# Walking a nanobody across the face of a bacterial J domain

The target was a bacterial DnaJ domain-containing protein, possibly one domain of a longer chain. J domains are best known for stimulating Hsp70 chaperones through a conserved His-Pro-Asp motif, here H37, P38 and D39.

Target sequence: MPVPSRDADAYAVLGVEPSASQDEIRRAYRRRVRDAHPDMGGSADAFQAVRDAFEAVGDPESRARYERTRVR

The binder was a nanobody of 120 residues, numbered sequentially along the chain rather than by an antibody scheme.

Starting binder sequence: QVQLQESGGGLVQAGGSLRLSCAASGSTFSLFWMGWYRQAPGKEREQVAGILDDGSTFYADSVKGRFTISRDNDTVYLQMNSLKPEDTAVYYCAADKFSDYRGGGLERYWGQGTQVTVSS

Folding the sequences together gives this model.
Amino acid sequence: MPVPSRDADAYAVLGVEPSASQDEIRRAYRRRVRDAHPDMGGSADAFQAVRDAFEAVGDPESRARYERTRVR
Amino acid sequence: QVQLQESGGGLVQAGGSLRLSCAASGSTFSLFWMGWYRQAPGKEREQVAGILDDGSTFYADSVKGRFTISRDNDTVYLQMNSLKPEDTAVYYCAADKFSDYRGGGLERYWGQGTQVTVSS
Repeated sequence: MPVPSRDADAYAVLGVEPSASQDEIRRAYRRRVRDAHPDMGGSADAFQAVRDAFEAVGDPESRARYERTRVR
Repeated sequence: QVQLQESGGGLVQAGGSLRLSCAASGSTFSLFWMGWYRQAPGKEREQVAGILDDGSTFYADSVKGRFTISRDNDTVYLQMNSLKPEDTAVYYCAADKFSDYRGGGLERYWGQGTQVTVSS
């Protein structure tokens, strides 16, 4: 099992392709926060990773900045 | 934009019951998650119970079998049975809502708290 990078790819965290629409990203986010909700027994680390990914790509302006600095 | 109003707290003898209620207002749609936290003097705030919009529930180990969370739209209830002095705390209602703004990120709201005191 490869060790994930310190800053895992936002699209991979959300479970979407990098070509995903903003609607697909929003739907994936809602699904993932449900699965990881810490107040429902989910992992706090997984929950935060999902939130961080959505902060990065969850709106067009942030996503454009993310794409400019993205390592892969 | 969401306001949470708690009720039902008070003083009760050990072994007794209380029912907490929390009504949400200012929301035009069902909240994604609602739940209860508590904080006893000198202790950190801890989760008690939660319920998702699909009815799935979660309980802290310390309250399983004694407390029941339930929900009717944007009102959440906590039925507390077999109360112990250790349950004495300020109980806080909480809710998560997906924002109507930019992308729809998840936002947490808190109530003001209601005191529950269990005397031995």

Both the structures and the outcomes below were computed; every change in binding is a prediction, and none was measured at the bench.

In the starting model, the nanobody covered target helices lined with arginines and the loop holding H37, D39, M40 and G41. From CDR1, binder F32 lay against target V33 and R34, while W33 covered H37, D39 and M40. In CDR2, D53 and D54 formed salt bridges with R34, and L52 and F58 covered M40, with F58 also reaching G41. Framework residues Y37 and Q47 hydrogen-bonded to D39, Q47 through that residue's backbone. CDR3 supplied the rest: D96 hydrogen-bonded to H37, F98 packed among Y29, R30 and V33, R102 paired with D59 and E61, L106 packed on F47 and made a backbone hydrogen bond to Y29, and R108 paired with D39. This was the first baseline.

Trial 1. The substitution was L106V, in CDR3. The binder bearing L106V was predicted to stick to the target better than the baseline, so it was carried forward. The old leucine packed on target F47 and hydrogen-bonded to Y29 through its backbone; the shorter valine only brushed Y29 and V33. Elsewhere, binder G103 gained a backbone hydrogen bond to R30, while D54 lost its salt bridge with R34. These contacts do not readily explain the gain, since more appears lost than won.

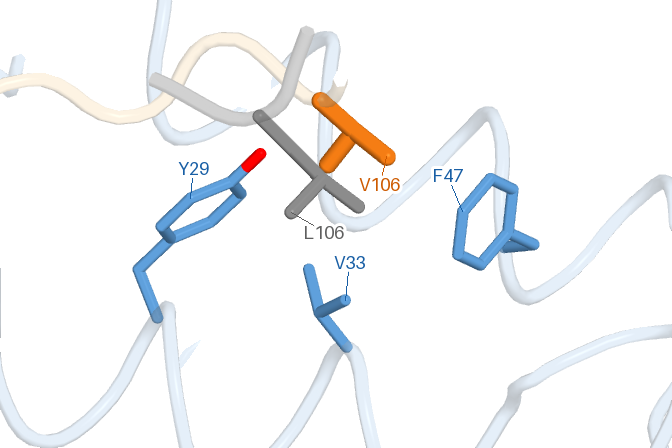
Close-up of L106V with target residues Y29, V33 and F47; the old side chain is gray, the new one orange and the target's residues blue. The close-ups each come from a single predicted structure, whose polar contacts are dashed; the text goes by what most predictions agree on, which may be fewer bonds.

Trial 2. Three substitutions came together: I51F and S56R in CDR2, and D96E in CDR3. The entry for this trio lists its predicted effect on binding as strongly unfavorable, and the baseline stayed as it was. Before the change, I51 and S56 touched target M40 only lightly, while D96 hydrogen-bonded to H37. The model settled on no reliable placement for the variant, so its new contacts cannot be read. Added bulk in CDR2 may have disturbed the fit, but the trial cannot separate the three.

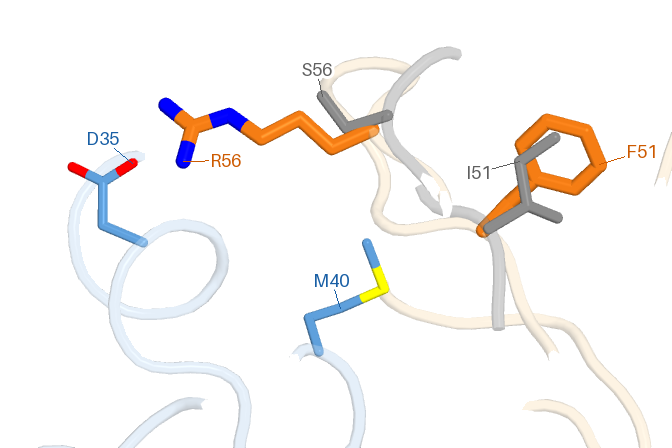
Close-up of S56R and I51F, laid onto the earlier design's pose, with target residues D35 and M40.

Trial 3. The substitution was F58Y, in CDR2. The thing to know about F58Y is that it was predicted to leave the interaction with the target about as it was; the baseline kept F58. Phenylalanine had packed on target M40 and G41, and tyrosine packed on the same two residues. Tyrosine keeps the aromatic ring and adds a hydroxyl, so the likely reason for the tie is that the ring does the work here and the hydroxyl found no new partner.

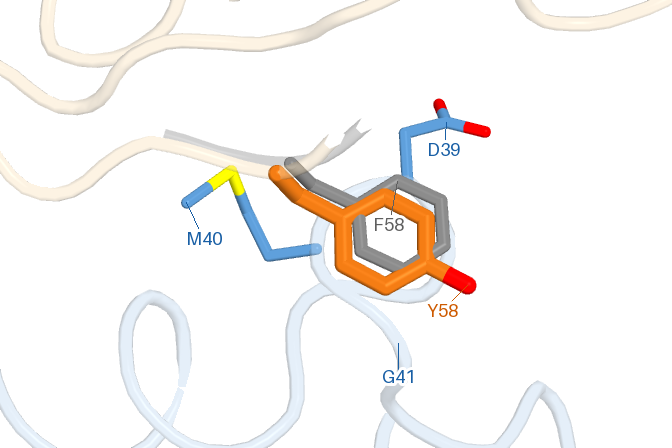
Close-up of F58Y with target residues D39, M40 and G41.

Trial 4. The substitutions were F58V in CDR2, with D96P and Y101W in CDR3. Logged together, their predicted affinity for the target was much worsened, and the baseline was retained. F58 had packed on target M40 and G41, D96 had hydrogen-bonded to H37, and Y101 had lightly touched R26 and R30. The variant had no dependable modelled pose. Valine lacks an aromatic ring and proline's side chain cannot replace aspartate's hydrogen bond, so either loss may have contributed; the trial does not say which mattered most.

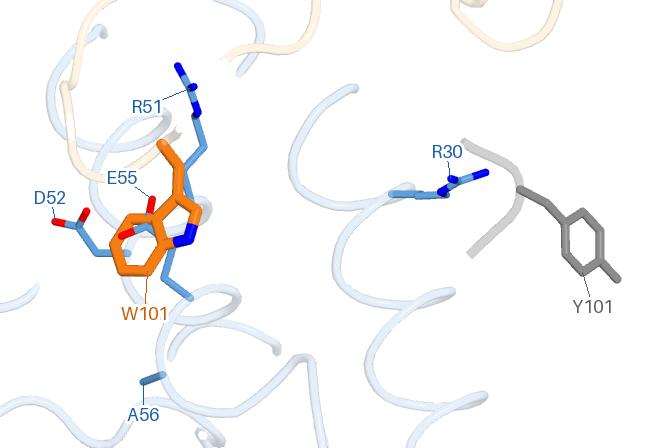
Close-up of Y101W, laid onto the earlier design's pose, with target residues R30, R51, D52, E55 and A56.

Trial 5. The substitution was G50E, in CDR2. I'd call G50E a clear loser for predicted binding to the target, and it was not carried forward. Glycine had only grazed target M40, leaving little to lose in direct contact. Even so, the model could not place the glutamate variant with confidence. A plausible reason is that glutamate brought both bulk and negative charge to a spot where the binder had no side chain and the neighboring methionine is nonpolar.

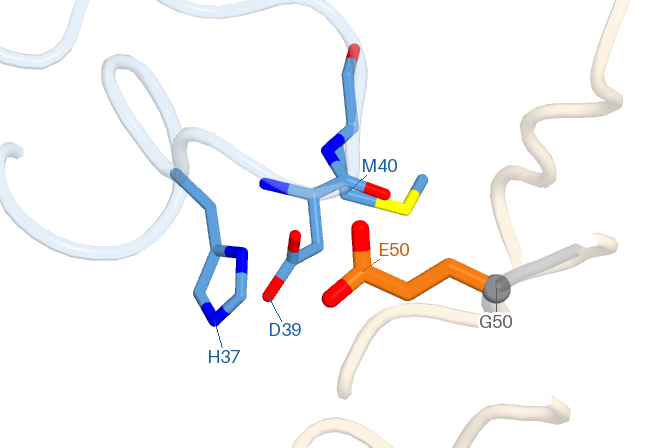
Close-up of G50E, laid onto the earlier design's pose, with target residues H37, D39 and M40.

Trial 6. The substitution was F98V, in CDR3. The predicted interface of F98V with the target was likely much worse than that of the baseline, which therefore stood. F98 had packed on target Y29, R30 and V33, a mixed patch of aromatic, charged and aliphatic side chains. With valine, no trustworthy pose emerged. Valine is smaller and has no ring, so it probably could not cover that patch as phenylalanine did.

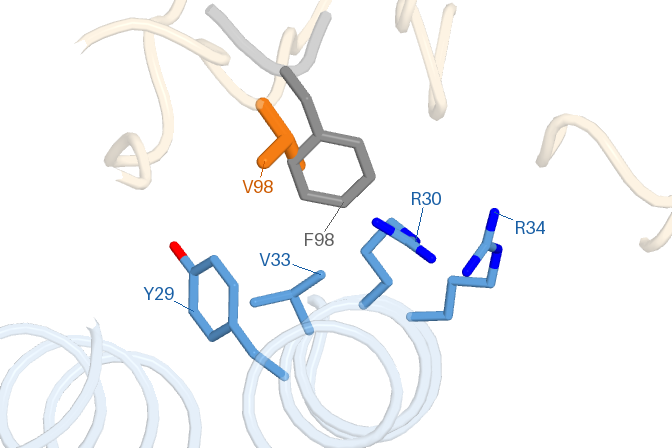
Close-up of F98V with target residues Y29, R30, V33 and R34.

Trial 7. The substitution was D53Q, in CDR2. The binder bearing D53Q was predicted to stick to the target far less well than the baseline, so D53 was kept. Aspartate had formed a salt bridge with target R34. Glutamine is polar but uncharged and cannot form one, which is the likeliest reason for the drop. The modelled placement was too uncertain to show what glutamine did instead.

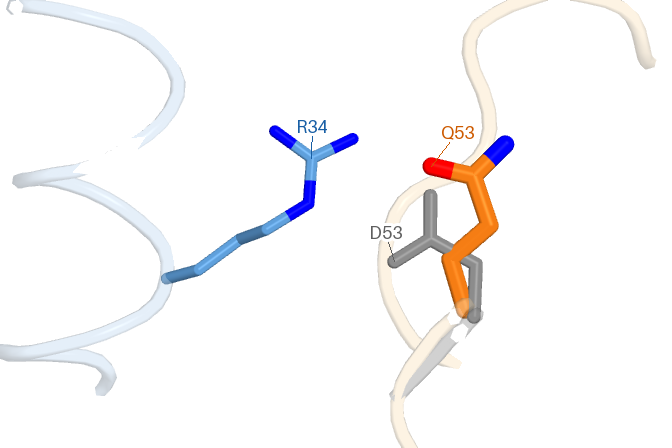
Close-up of D53Q, laid onto the earlier design's pose, with target residue R34.

Trial 8. The substitutions were F32N in CDR1, L52V in CDR2 and R102M in CDR3. The entry for the three lists their predicted effect on binding as strongly unfavorable, and none was adopted. In the baseline, F32 packed on target V33, R34 and H37, L52 packed on R34 and M40, and R102 made only light contact with R26 and F54. The variant's pose was unresolved. Exchanging a nonpolar ring for small, polar asparagine probably hurt, though the trial cannot isolate it from the other two changes.

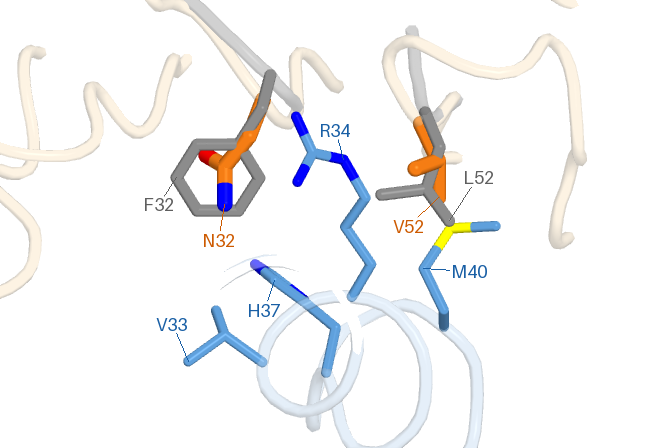
Close-up of L52V and F32N, laid onto the earlier design's pose, with target residues V33, R34, H37 and M40.

Trial 9. The substitution was G105D, in CDR3. The thing to know about G105D is that it was predicted to strengthen the interaction with the target, and it became part of the baseline. Glycine had no lasting contact with the target; aspartate formed a salt bridge with R51. Binder Y37 also gained packing on D39, while G103 gave up its backbone hydrogen bond to R30. The new pairing of opposite charges is the likely source of the improvement.

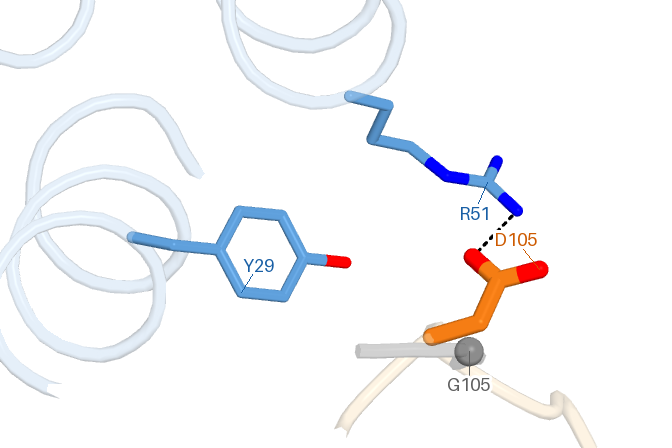
Close-up of G105D with target residues Y29 and R51.

Trial 10. The substitutions were I51F and L52P in CDR2, and G104S in CDR3. Logged as a set, their predicted affinity for the target was much worsened, and the baseline was unchanged. I51 had lightly touched target M40, L52 had packed on R34 and M40, and G104 had made a backbone hydrogen bond to Y29. No convincing pose was modelled for the variant. Proline is rigid and may have disturbed CDR2, but the blame cannot be divided among the three.

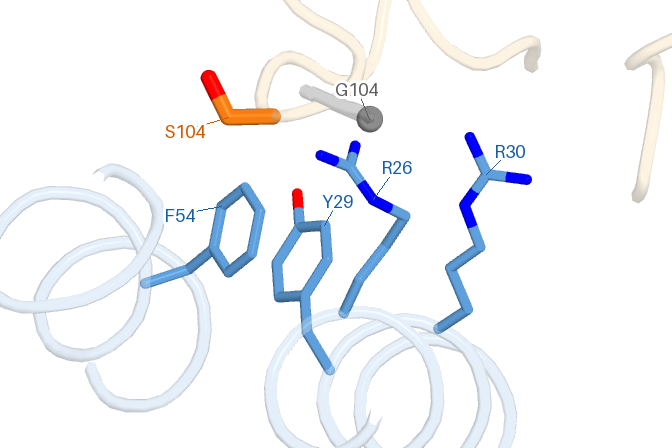
Close-up of G104S, laid onto the earlier design's pose, with target residues R26, Y29, R30 and F54.

Trial 11. The substitutions were T57P in CDR2, with G103D and D105P in CDR3. I'd call this combination a heavy loser for predicted binding to the target; it was set aside. The binder settled in a different pose. T57's light touch on target M40 disappeared, D103 only skimmed R27 and R30, and P105 packed on R26 where D105 had held a salt bridge with R51. Proline has no charge to offer R51, a probable cost, but the shifted pose and three simultaneous changes prevent a finer reading.

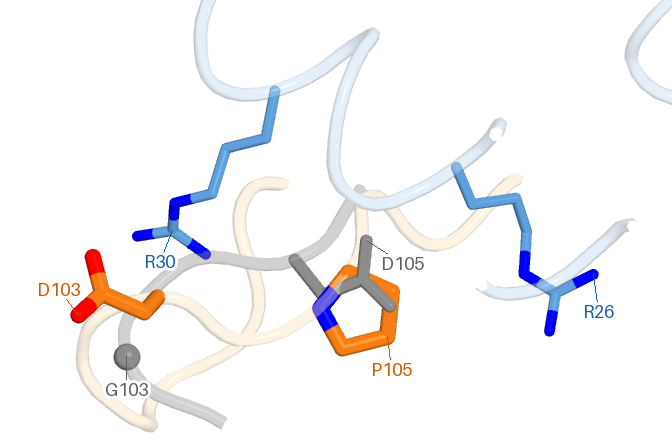
Close-up of D105P and G103D, with the old binder laid onto the new pose, and target residues R26 and R30.

Trial 12. The substitutions were F29S in CDR1, with R102P and V106L in CDR3. The predicted interface of this variant with the target was likely better than that of the baseline, and all three were carried forward. Residue 29 had no steady target contact before or after. P102 lightly touched R26, F54 and G58, where R102 had touched only F54. L106 packed on V33, F47 and R51 and made a backbone hydrogen bond to Y29, whereas V106 had packed on V33 and F47 alone. D105 gained a hydrogen bond to Y29, while G104 lost its backbone one. Leucine's larger nonpolar surface may have helped, but the gain belongs to the set.

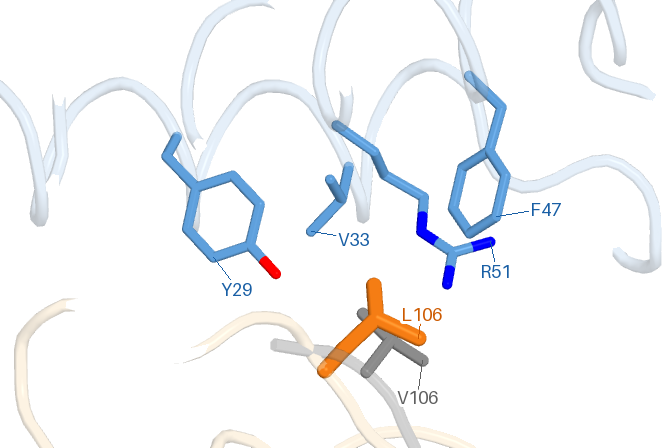
Close-up of V106L with target residues Y29, V33, F47 and R51.

Trial 13. The substitutions were G103L, D105Y and L106V, all in CDR3. The binder bearing them was predicted to stick to the target far less well than the baseline, which remained in place. D105 had paired with target R51 and hydrogen-bonded to Y29; Y105 merely grazed R51 and E55. V106 lost the firm packing and backbone hydrogen bond of L106, and L103 only touched F54. Packing by Y37 on D39 and by F98 on R34 also went. L52 packing on R34 and a G104 backbone hydrogen bond to Y29 were gained, evidently too little to compensate. Loss of the negative charge at 105 is one likely factor among several.

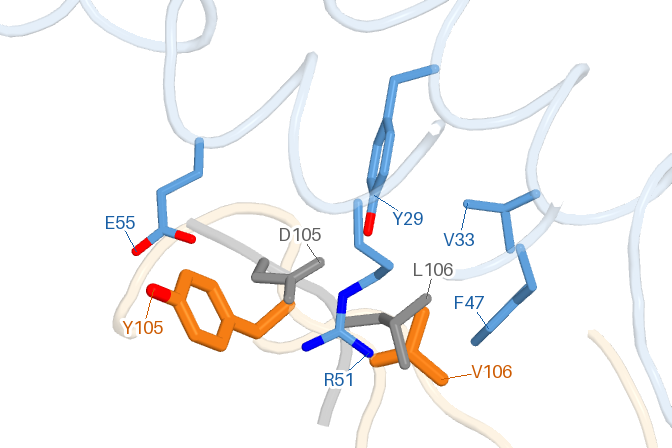
Close-up of L106V and D105Y with target residues Y29, V33, F47, R51 and E55.

Trial 14. The substitutions were W33Y in CDR1, with D96N and G104V in CDR3. The entry for them lists their predicted effect on binding as strongly unfavorable, so the baseline held. W33 had packed on target H37, D39 and M40; Y33 kept D39 and M40 but lost H37. N96 hydrogen-bonded to D39 instead of H37, V104 lost the light contacts of G104 with Y29 and F54, and L106 lost its backbone hydrogen bond to Y29. Weaker hold on H37 probably contributed, though the shares of the three cannot be told apart.

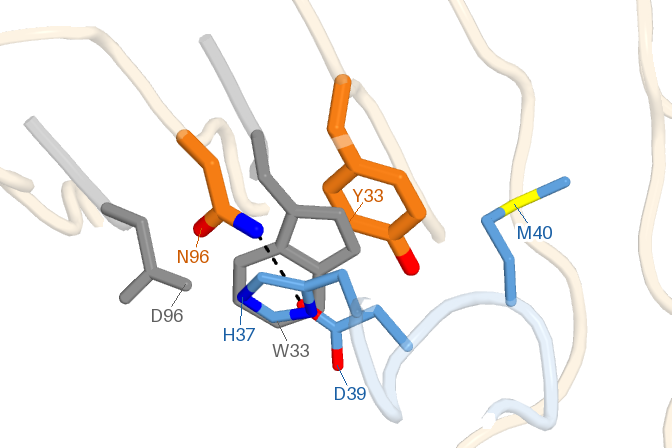
Close-up of W33Y and D96N with target residues H37, D39 and M40.

Trial 15. The substitution was D105E, in CDR3. The thing to know about D105E is that it was predicted to weaken the interaction with the target badly, and D105 was retained. Glutamate kept the salt bridge with target R51, but the hydrogen bond to Y29 vanished, as did the backbone one from L106 to Y29. The longer side chain also put its negative charge near E55. Repulsion between those like charges, together with the lost hydrogen bonds, probably outweighed the surviving salt bridge.

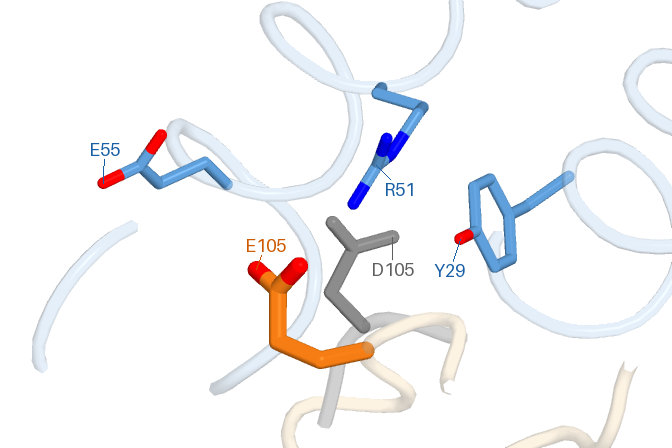
Close-up of D105E with target residues Y29, R51 and E55.

Trial 16. The substitution was R108F, in CDR3. Logged R108F; predicted affinity for the target was much worsened, and the baseline kept its arginine. R108 had formed a salt bridge with target D39. Phenylalanine carries no charge to answer that aspartate, the probable reason for the fall. No reliable pose was available to show where the ring went.

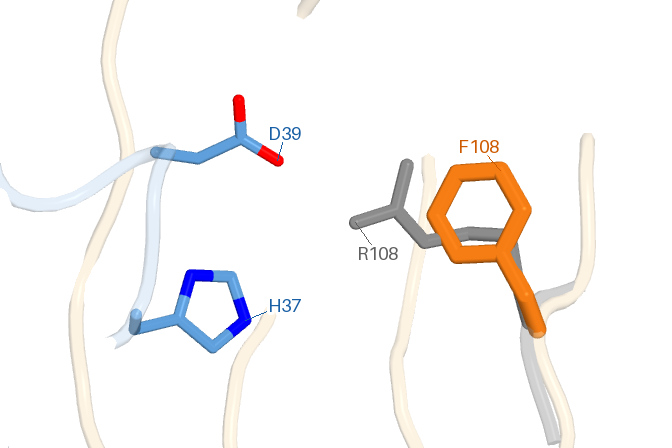
Close-up of R108F, laid onto the earlier design's pose, with target residues H37 and D39.

Trial 17. The substitution was F98L, in CDR3. I'd call F98L a severe loser for predicted binding to the target, and F98 stayed. The phenylalanine had packed on target Y29, R30, V33 and R34. Leucine is nonpolar but not aromatic, and its pose could not be settled. Together with F98V, this suggests that greasiness alone does not suffice here and that the ring itself matters.

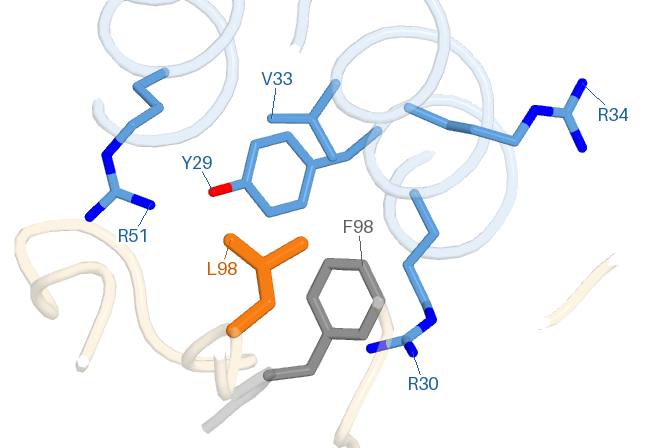
Close-up of F98L with target residues Y29, R30, V33, R34 and R51.

Trial 18. The substitution was L106A, in CDR3. The predicted interface of L106A with the target was likely worse than that of the baseline, a plain drop rather than a collapse, and L106 was kept. Alanine preserved the backbone hydrogen bond to target Y29 but lost the packing on V33, F47 and R51. Its small side chain offers little nonpolar surface, which probably accounts for the loss.

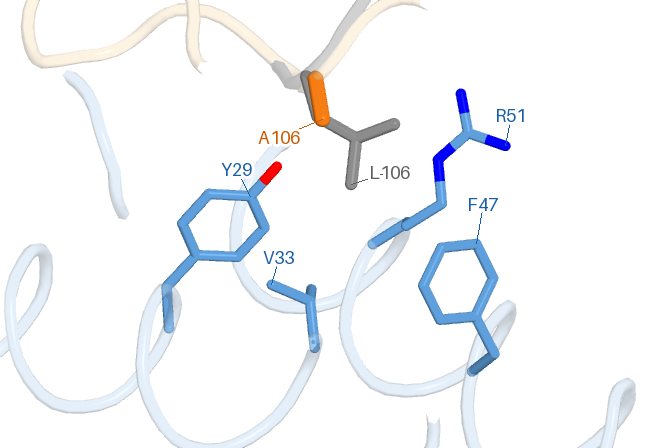
Close-up of L106A with target residues Y29, V33, F47 and R51.

The overall best was therefore the design from trial 12, predicted to bind far better than the starting nanobody. It differs from the start by F29S, R102P and G105D; position 106 had returned to leucine.

Final binder sequence: QVQLQESGGGLVQAGGSLRLSCAASGSTSSLFWMGWYRQAPGKEREQVAGILDDGSTFYADSVKGRFTISRDNDTVYLQMNSLKPEDTAVYYCAADKFSDYPGGDLERYWGQGTQVTVSS

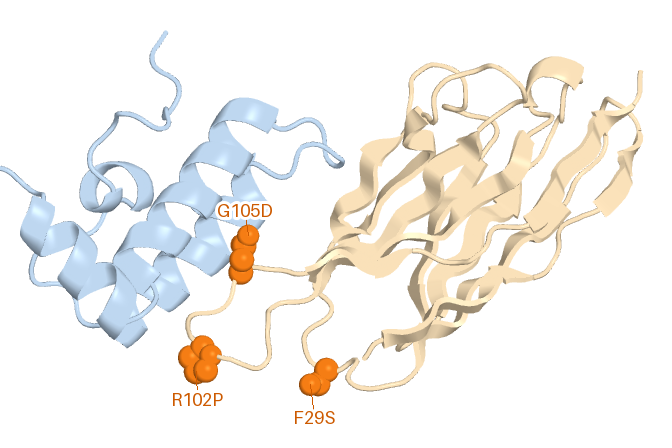
The whole final complex, with the target pale blue, the binder pale orange, and the side chains that differ from the start shown as orange spheres.

What does this target want from a binder? The predictions favor a mixture of aromatic cover and well-placed charge. At binder position 98, they favor phenylalanine over the target helix residues Y29, R30, V33 and R34; both valine and leucine fared far worse. At 58, an aromatic ring over M40 and G41 seems sufficient, since phenylalanine and tyrosine were about equal. F32 and W33 also cover much of the site, but their replacements were tried only in company, so their individual worth is less certain.

Charge should answer charge. The predictions favor aspartate at 53 facing target R34, and arginine at 108 facing D39. At 105, aspartate facing R51 was favored over glycine, but glutamate failed despite keeping the salt bridge: length matters as well as sign, with E55 nearby. D96 and its hydrogen bond to H37 look worth keeping, although every change there came with others.

Position 106 calls for a nonpolar side chain judged in context. Valine was favored over leucine in the starting design, leucine returned as part of a winning set, and alanine was then too small. Glycine at 50 is best left alone. The predictions warn against trading the key aromatics for smaller side chains, neutralizing the charges that face R34 and D39, and placing negative charge near E55. Combined changes in CDR2 and CDR3 often failed badly, but those trials do not establish which member was at fault.